# Fitting a nanobody to a TraR/DksA regulator

The target is a TraR/DksA family transcriptional regulator from Pseudomonas. The site combines helical surface with loops bearing acidic and hydrophobic side chains.

Target sequence: MTPQQLIDQPDDQYMGPEQTSFFRDLLLSQRRDAIARIETLRGDMAGLEKAADEVDVALNEQERQGLLSGIDRENQNLRDIKLALDAIDSDEYGWCAETGEKIGLPRLLSNPRSLLTVEAKQRRETQARHQRAA

Starting nanobody (VHH): AVQLQASGGGFVQPGGSLRLSCAASGFSFSINTVGWFRQAPGKEREFVSSINGLLGITNYADSVKGRFTISRDNSKNTVYLQMNSLRAEDTATYYCAKNGGPNRPGEKVYWGQGTQVTVSS

A model of the two together, with the target as the first chain:
């Protein structure tokens, strides 16, 4: 099934078996890619540790922090993927966790890990910044 | 099989409080959205409150904001609705529902048995 065929389905097919199978496969593929990327980043870190005696300490530390940031980003991606897969298994996937509205196929095709509409996600990020500033 | 049982209803005077419970089996409240709905005689069933399992996000109908609080205890697979400052207009049969968010299609929602709340002087 192509993304266009999925979008062309009638509205009453939203998150039916074909659509949930499509997004499950997409999420599992993204999970495999994220795991592989973490393994690469960890290997790069191990190589950096071995070279530390031969390289400027400040340059190694800057590169280490970049690798750690990348690993953190991929681990967050893995957590989001797990939540999305759990949502599929529980018949919650595709519906905004805040408003109950459909998230929509276009948003899910571009970011299958989404559990909120764009509006709901933006509103919650804005509220979080204001509460921390207070 | 999915089963939900609402309990804790009763008779109370205006301004009083009640705490409803929704015990469930066949699914996990730590994953699914659980919603509270109510239906007064002659009226359509209306949304009251919900808690999303995965993200913990709560939602309230405008008519109950500030008076009702939804919470959950995942170890008991139970969701609660604390109802304070009760009014005659809150009189209804209260239902809890799996996947029962404010805008969910009815076919995607699993309903439990209701519990009666009566607010009268």
């Amino acid at each position: 099934m192509t993304p266009q065929q999925l979008i062309d389905q009638p509205d009453d097919q939203y998150m039916g078996p074909e659509q949930t199978s499509f997004f499950r496969d997409l999420l599992l593929s993204q999970r495999r890619d994220a795991i592989a990327r973490i393994e690469t980043l960890r290997g790069d870190m191990a190589g950096l540790e071995k070279a530390a005696d031969e390289v400027d300490v400040a340059l190694n530390e800057q590169e280490r922090q970049g690798l750690l940031s990348g690993i953190d980003r991929e681990n967050q991606n893995l957590r989001d993927i797990k939540l999305a897969l759990d949502a599929i298994d529980s018949d919650e996937y595709g519906w905004c966790a805040e408003t109950g509205e459909k998230i929509g196929l276009p948003r899910l095709l571009s970011n299958p890990r989404s559990l909120l509409t764009v509006e709901a996600k933006q509103r919650r990020e804005t509220q979080a910044r204001h509460q921390r500033a207070a | 099989a999915v089963q939900l049982q609402a309990s804790g209803g009763g008779f109370v005077q205006p301004g009083g409080s009640l705490r409803l419970s929704c015990a469930a089996s066949g699914f996990s409240f730590s994953i699914n959205t659980v919603g509270w709905f109510r239906q007064a005689p002659g009226k359509e069933r209306e949304f009251v409150s919900s808690i999303n399992g995965l993200l913990g996000i709560t939602n309230y109908a405008d008519s109950v904001k500030g008076r009702f609080t939804i919470s959950r205890d995942n170890s008991k697979n139970t969701v609660y609705l604390q109802m304070n400052s009760l009014r005659a207009e809150d009189t209804a049969t209260y239902y809890c529902a799996k996947n029962g968010g404010p805008n969910r299609p009815g076919e995607k929602v699993y309903w439990g048995q209701g519990t009666q709340v009566t607010v009268s002087s």

Nothing here comes from an experiment: all structures and binding effects are computed. Numbering is sequential along each chain, not an antibody scheme. Every replacement is made in the binding loops (CDRs) of the running best, initially the starting nanobody.

## 1. N52I and R104K

The binder's Asn52, in CDR2, rests against target Ala97. Its Arg104, in CDR3, forms a salt bridge with target Glu92 and leans on target Trp95. Does the N52I/R104K variant enhance binding?

No, it sharply reduces predicted binding and is dropped. No reliable complex emerges. Lysine keeps the charge but may lack arginine's reach, though either replacement could be responsible.

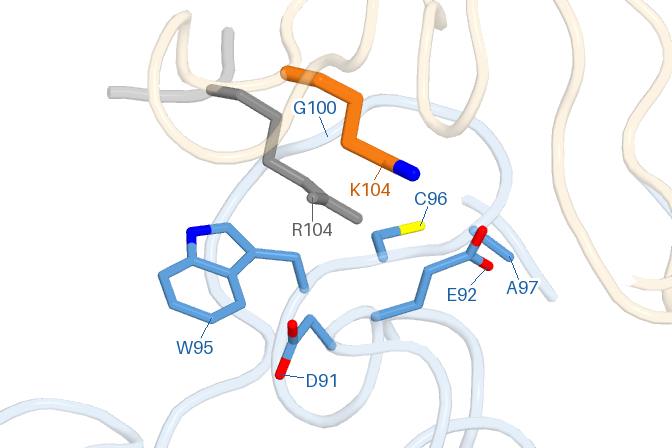
R104K near target Glu92 and Trp95, with the old side chain gray, the new one orange and target residues blue. Only one of the repeated predictions is pictured each time, with dashes for its possible hydrogen bonds; the text goes by what most predictions agree on, which may be fewer bonds.

## 2. I57Q and P102N

Binder Ile57, in CDR2, touches target Glu98 and Arg124, while CDR3's Pro102 meets target Thr99. How do I57Q and P102N affect binding strength?

Predicted strength falls steeply, so the running best stands. The variant's placement is uncertain, but making both side chains polar may weaken their packing.

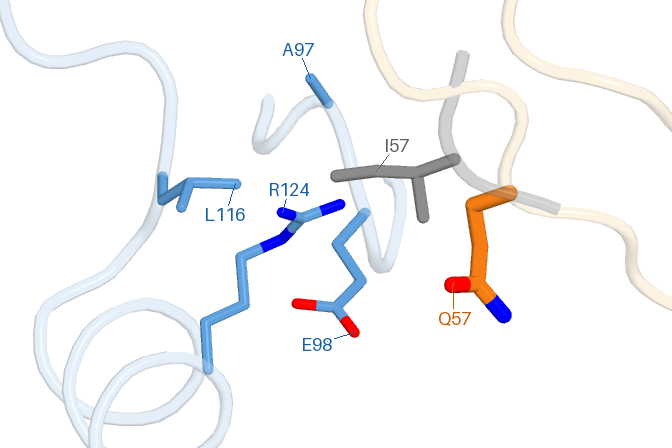
I57Q beside target Glu98 and Arg124.

## 3. P105L

CDR3's Pro105 lies against target Trp95. Gain, loss or no change from P105L?

Essentially no change is predicted, and proline stays. Leucine makes no lasting contact, but binder Arg104 reaches target Gly100, and binder Lys108 and Tyr110 engage target Asp91. These gains may offset the lost packing.

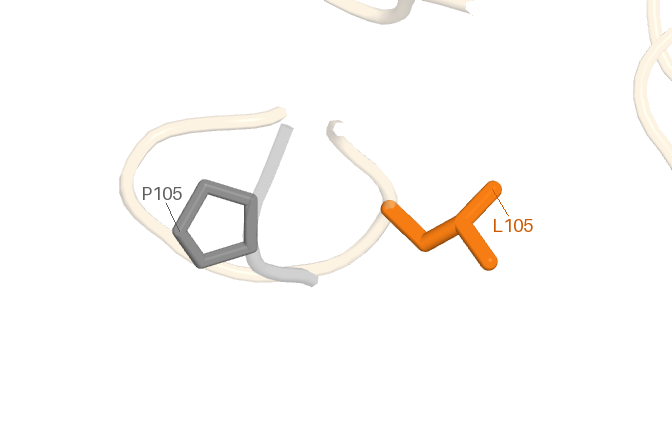
P105L, with the old binder laid onto the new pose and no target residue close enough to draw.

## 4. L54Y and N99S

CDR2's Leu54 touches target Ala87, and CDR3's Asn99 touches target Glu92. Do L54Y and N99S enhance binding?

No, modelled binding is far weaker, and neither is kept. The binder cannot be placed with confidence. Tyrosine might crowd the target helix, or serine might be too short to preserve the contact.

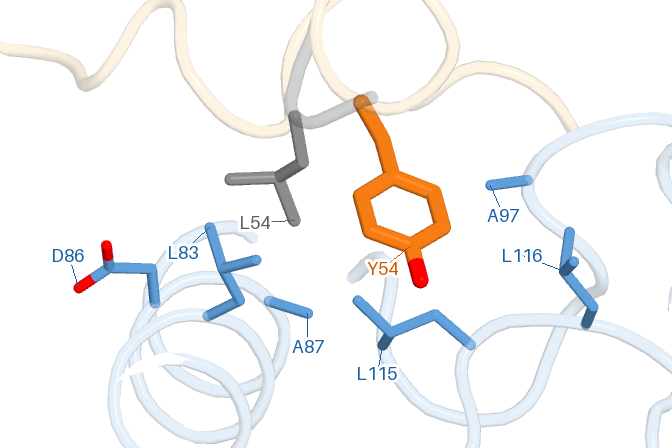
L54Y near target Leu83, Asp86 and Ala87.

## 5. L55I and R104S

CDR2's Leu55 nestles among target Ala97, Leu115 and Leu116, while binder Arg104 engages target Glu92 and Trp95. What is the impact of L55I with R104S?

Computed binding strength decreases, and the pair is discarded. The pose is unresolved, but serine cannot form a salt bridge, and isoleucine's different branching may also matter.

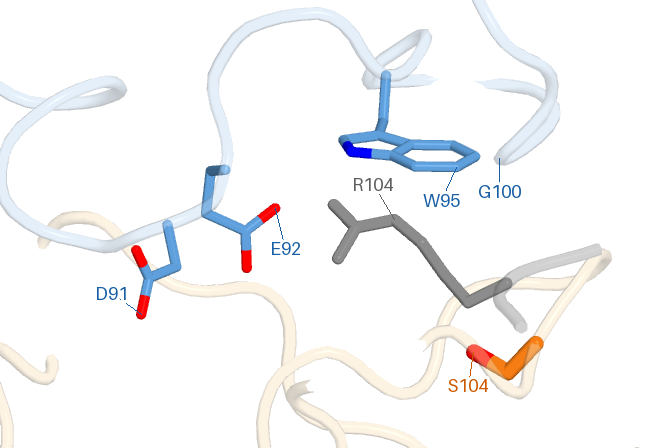
R104S near target Glu92 and Trp95, with the variant laid onto the earlier pose.

## 6. N103R and K108Y

In CDR3, Asn103 hydrogen-bonds to the backbone of target Thr99 and touches target Gly100 and Glu101. Binder Lys108 grazes target Tyr14 and Met15. Gain, loss or no change from N103R with K108Y?

A large predicted loss, leaving the running best in place. No dependable pose shows why, although long arginine may be unable to reproduce asparagine's close hydrogen bond.

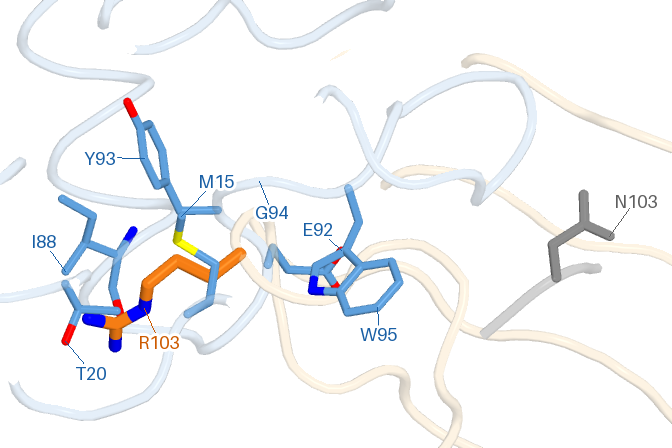
N103R near target Glu92, Tyr93 and Trp95, with the variant laid onto the earlier pose.

## 7. L55F

Binder Leu55 sits in the hydrophobic patch of target Ala97, Leu115 and Leu116. Does L55F enhance binding?

No, it reduces predicted binding, so leucine remains. The variant finds no convincing orientation. Both side chains are hydrophobic, which suggests that size or shape matters here.

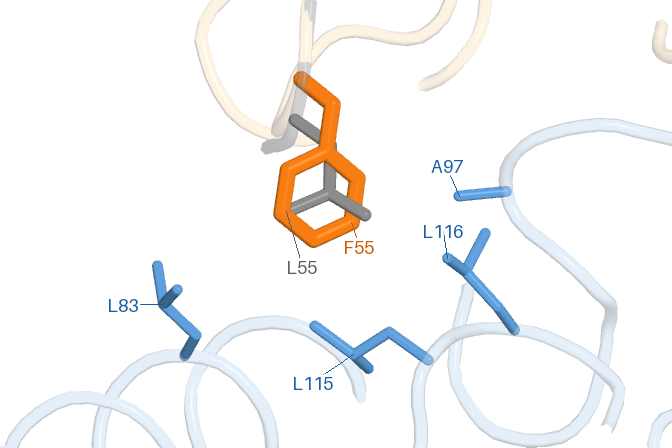
L55F among target Ala97, Leu115 and Leu116.

## 8. P105T

Binder Pro105 still rests on target Trp95. What does P105T do to binding strength?

Predicted strength increases, and this variant becomes the running best. Threonine itself has no stable contact. Binder Glu107 now meets target Trp95, and binder Arg104 touches target Gly100. Binder Asn103 leaves that glycine and adds a backbone-to-backbone hydrogen bond with target Thr99. Since leucine brings no benefit, removing proline seems insufficient; small, polar threonine may favor a better loop shape.

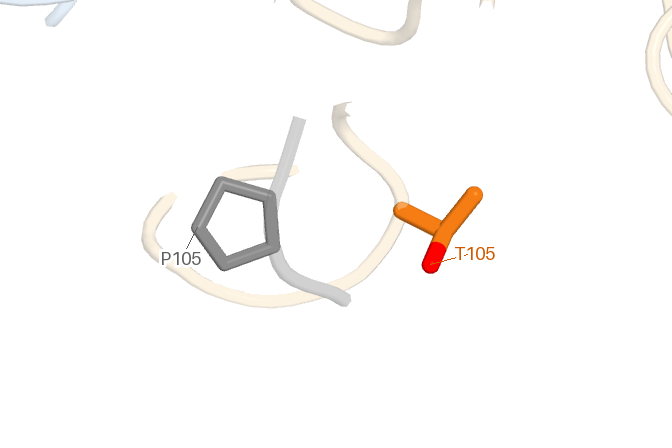
P105T, with the old binder laid onto the new pose and no target residue within drawing range.

## 9. S28R

CDR1's Ser28 has no regular partner on the target. Gain, loss or no change from S28R?

No appreciable change is computed, so serine is retained. Arginine forms a salt bridge with target Asp86 but approaches positively charged target Lys82, so attraction and repulsion may cancel. Binder Lys98 also gains a hydrogen bond to the backbone of target Ser90.

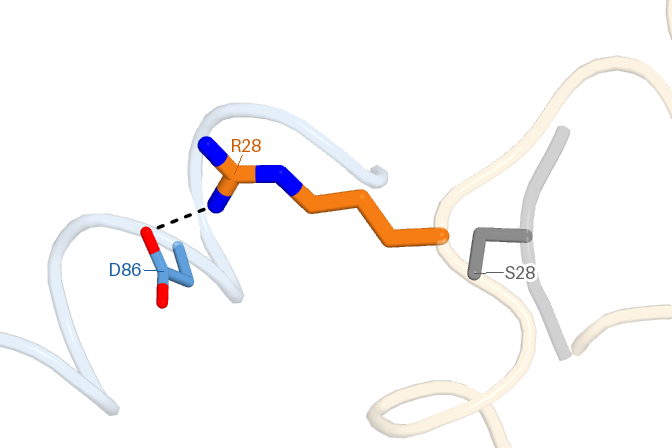
S28R beside target Asp86.

## 10. G101N and P102S

In CDR3, Gly101 lacks a persistent contact and Pro102 touches target Thr99. Does the G101N/P102S variant enhance binding?

Yes, it enhances predicted binding, and both replacements carry forward. Asn101 hydrogen-bonds to the backbone of target Glu98 and lies against target Thr99 and Gly100. Binder Ser102 pairs backbone to backbone with target Thr99, while binder Asn103 loses its side-chain bond there. The loops probably match better, though neither replacement can take sole credit.

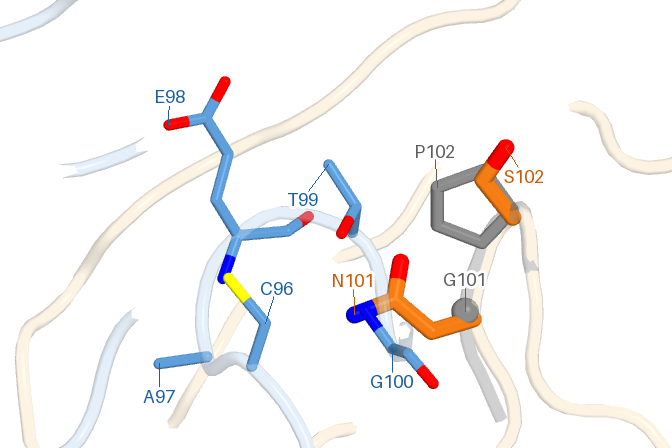
G101N and P102S along target Glu98, Thr99 and Gly100.

## 11. N101V

Binder Asn101 now bonds to the backbone of target Glu98 and touches target Thr99 and Gly100. How does N101V affect binding strength?

Modelled strength decreases, so asparagine stays. Valine preserves the packing but loses the hydrogen bond, and binder Ser102 loses its backbone pairing. New hydrogen bonds from binder Lys98, Asn99 and Asn103 apparently fail to compensate, suggesting that the amide matters.

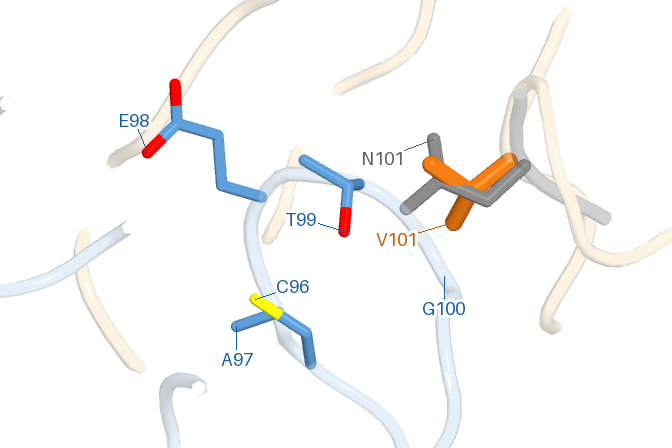
N101V beside target Glu98, Thr99 and Gly100.

## 12. F29V

CDR1's Phe29 makes no sustained contact with the target. Gain, loss or no change from F29V?

A predicted gain, and F29V joins the running best. The smaller valine has no steady partner either, so the contacts do not explain this result.

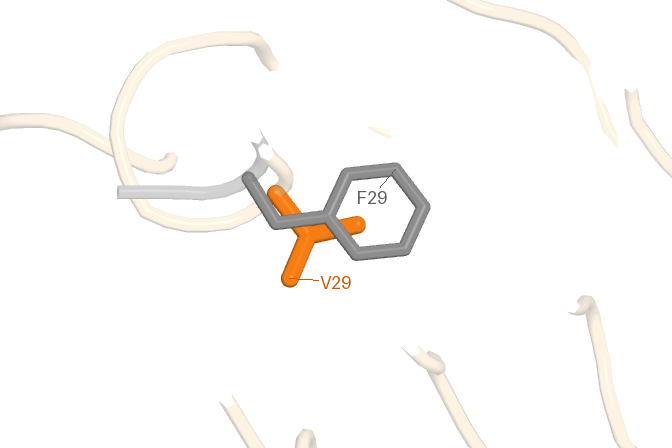
F29V, with no target residue near enough to show.

## 13. N52H and I57N

In CDR2, Asn52 touches target Ala97, and Ile57 lies against target Glu98 and Arg124. Do N52H and I57N enhance binding?

No, predicted binding drops greatly, and neither is adopted. Histidine still touches target Ala97, while the new asparagine retains only target Arg124. Reduced packing may contribute, but this pair cannot separate the effects.

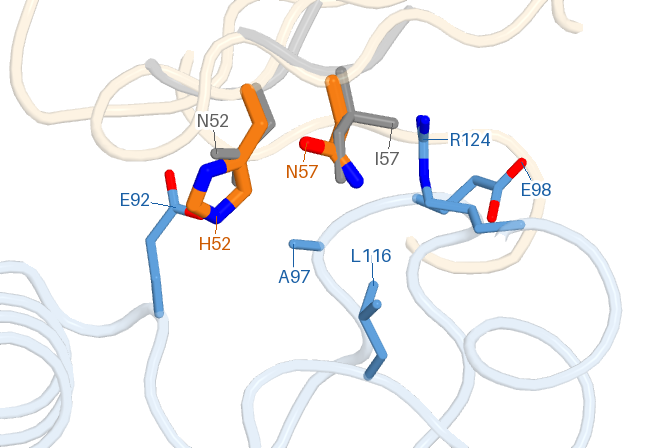
N52H and I57N near target Ala97, Glu98 and Arg124.

## 14. I57N

Binder Ile57 spans target Glu98 and Arg124. What is the impact of I57N alone?

Computed strength falls sharply, so isoleucine remains. Asparagine only brushes target Ala97, Glu98 and Arg124, and new contacts from binder Leu55 and Asn99 do not rescue it. Charged side chains have hydrocarbon stems, which probably suit a nonpolar neighbor. That reading also fits the variant containing I57Q.

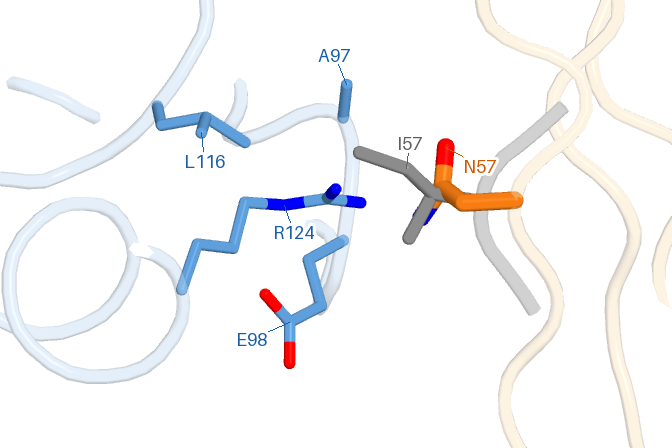
I57N near target Ala97, Glu98 and Arg124.

## 15. R104F and K108R

Binder Arg104 now forms a salt bridge with target Glu92, bonds to target Asp91's backbone and touches target Trp95 and Gly100. Binder Lys108 forms a salt bridge with target Asp91 and bonds to target Met15's backbone. Gain, loss or no change from R104F with K108R?

A large predicted loss, so the running best holds. Phenylalanine makes no lasting contact, while Arg108 keeps the salt bridge but loses the backbone bond. Elsewhere, binder Ile31 and Leu55 gain contacts as binder Asn32, Asn101 and Ser102 lose some. Losing Arg104's network is a plausible cause, though it is not isolated.

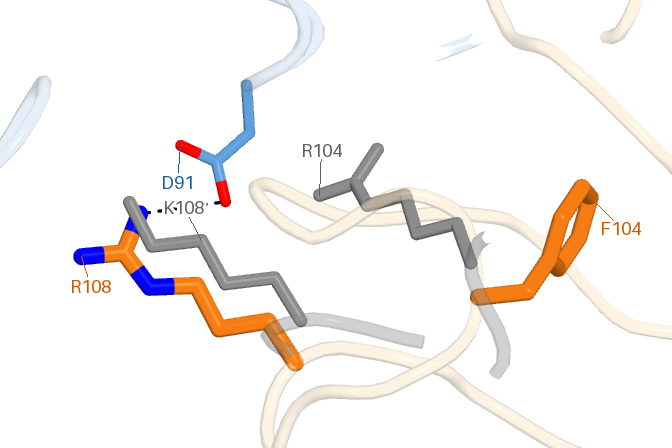
R104F and K108R near target Asp91, with the old binder laid onto the new pose.

## What the target wants

The overall best carries F29V, G101N, P102S and P105T, and is predicted to bind far better than the start, with a confidently modelled interface.

Final sequence: AVQLQASGGGFVQPGGSLRLSCAASGFSVSINTVGWFRQAPGKEREFVSSINGLLGITNYADSVKGRFTISRDNSKNTVYLQMNSLRAEDTATYYCAKNGNSNRTGEKVYWGQGTQVTVSS

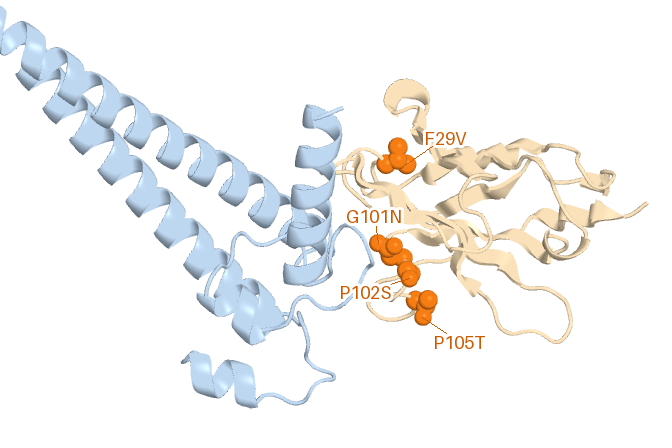
The final complex, with the target pale blue, the binder pale orange and changed side chains as orange spheres.

The predictions favor nonpolar packing from CDR2: Leu54 against the target helix around Ala87, Leu55 on target Leu115, and Ile57 across target Glu98 and Arg124. They favor compact polar residues at binder positions 101 to 103, hydrogen-bonding to the target backbone at Glu98 and Thr99.

Complementary charges surround these contacts, with binder Arg104, Lys108 and Glu107 meeting target Glu92, Asp91 and Lys102, respectively. Binder Asn32, Thr33 and Asn59 supply further hydrogen bonds but are never varied. Binder Val29 and Thr105 are favored despite lacking steady contacts.

The predictions argue against phenylalanine at binder position 55, asparagine at 57 and valine at 101. They also discourage replacing Arg104, although every variant that does so carries another replacement too.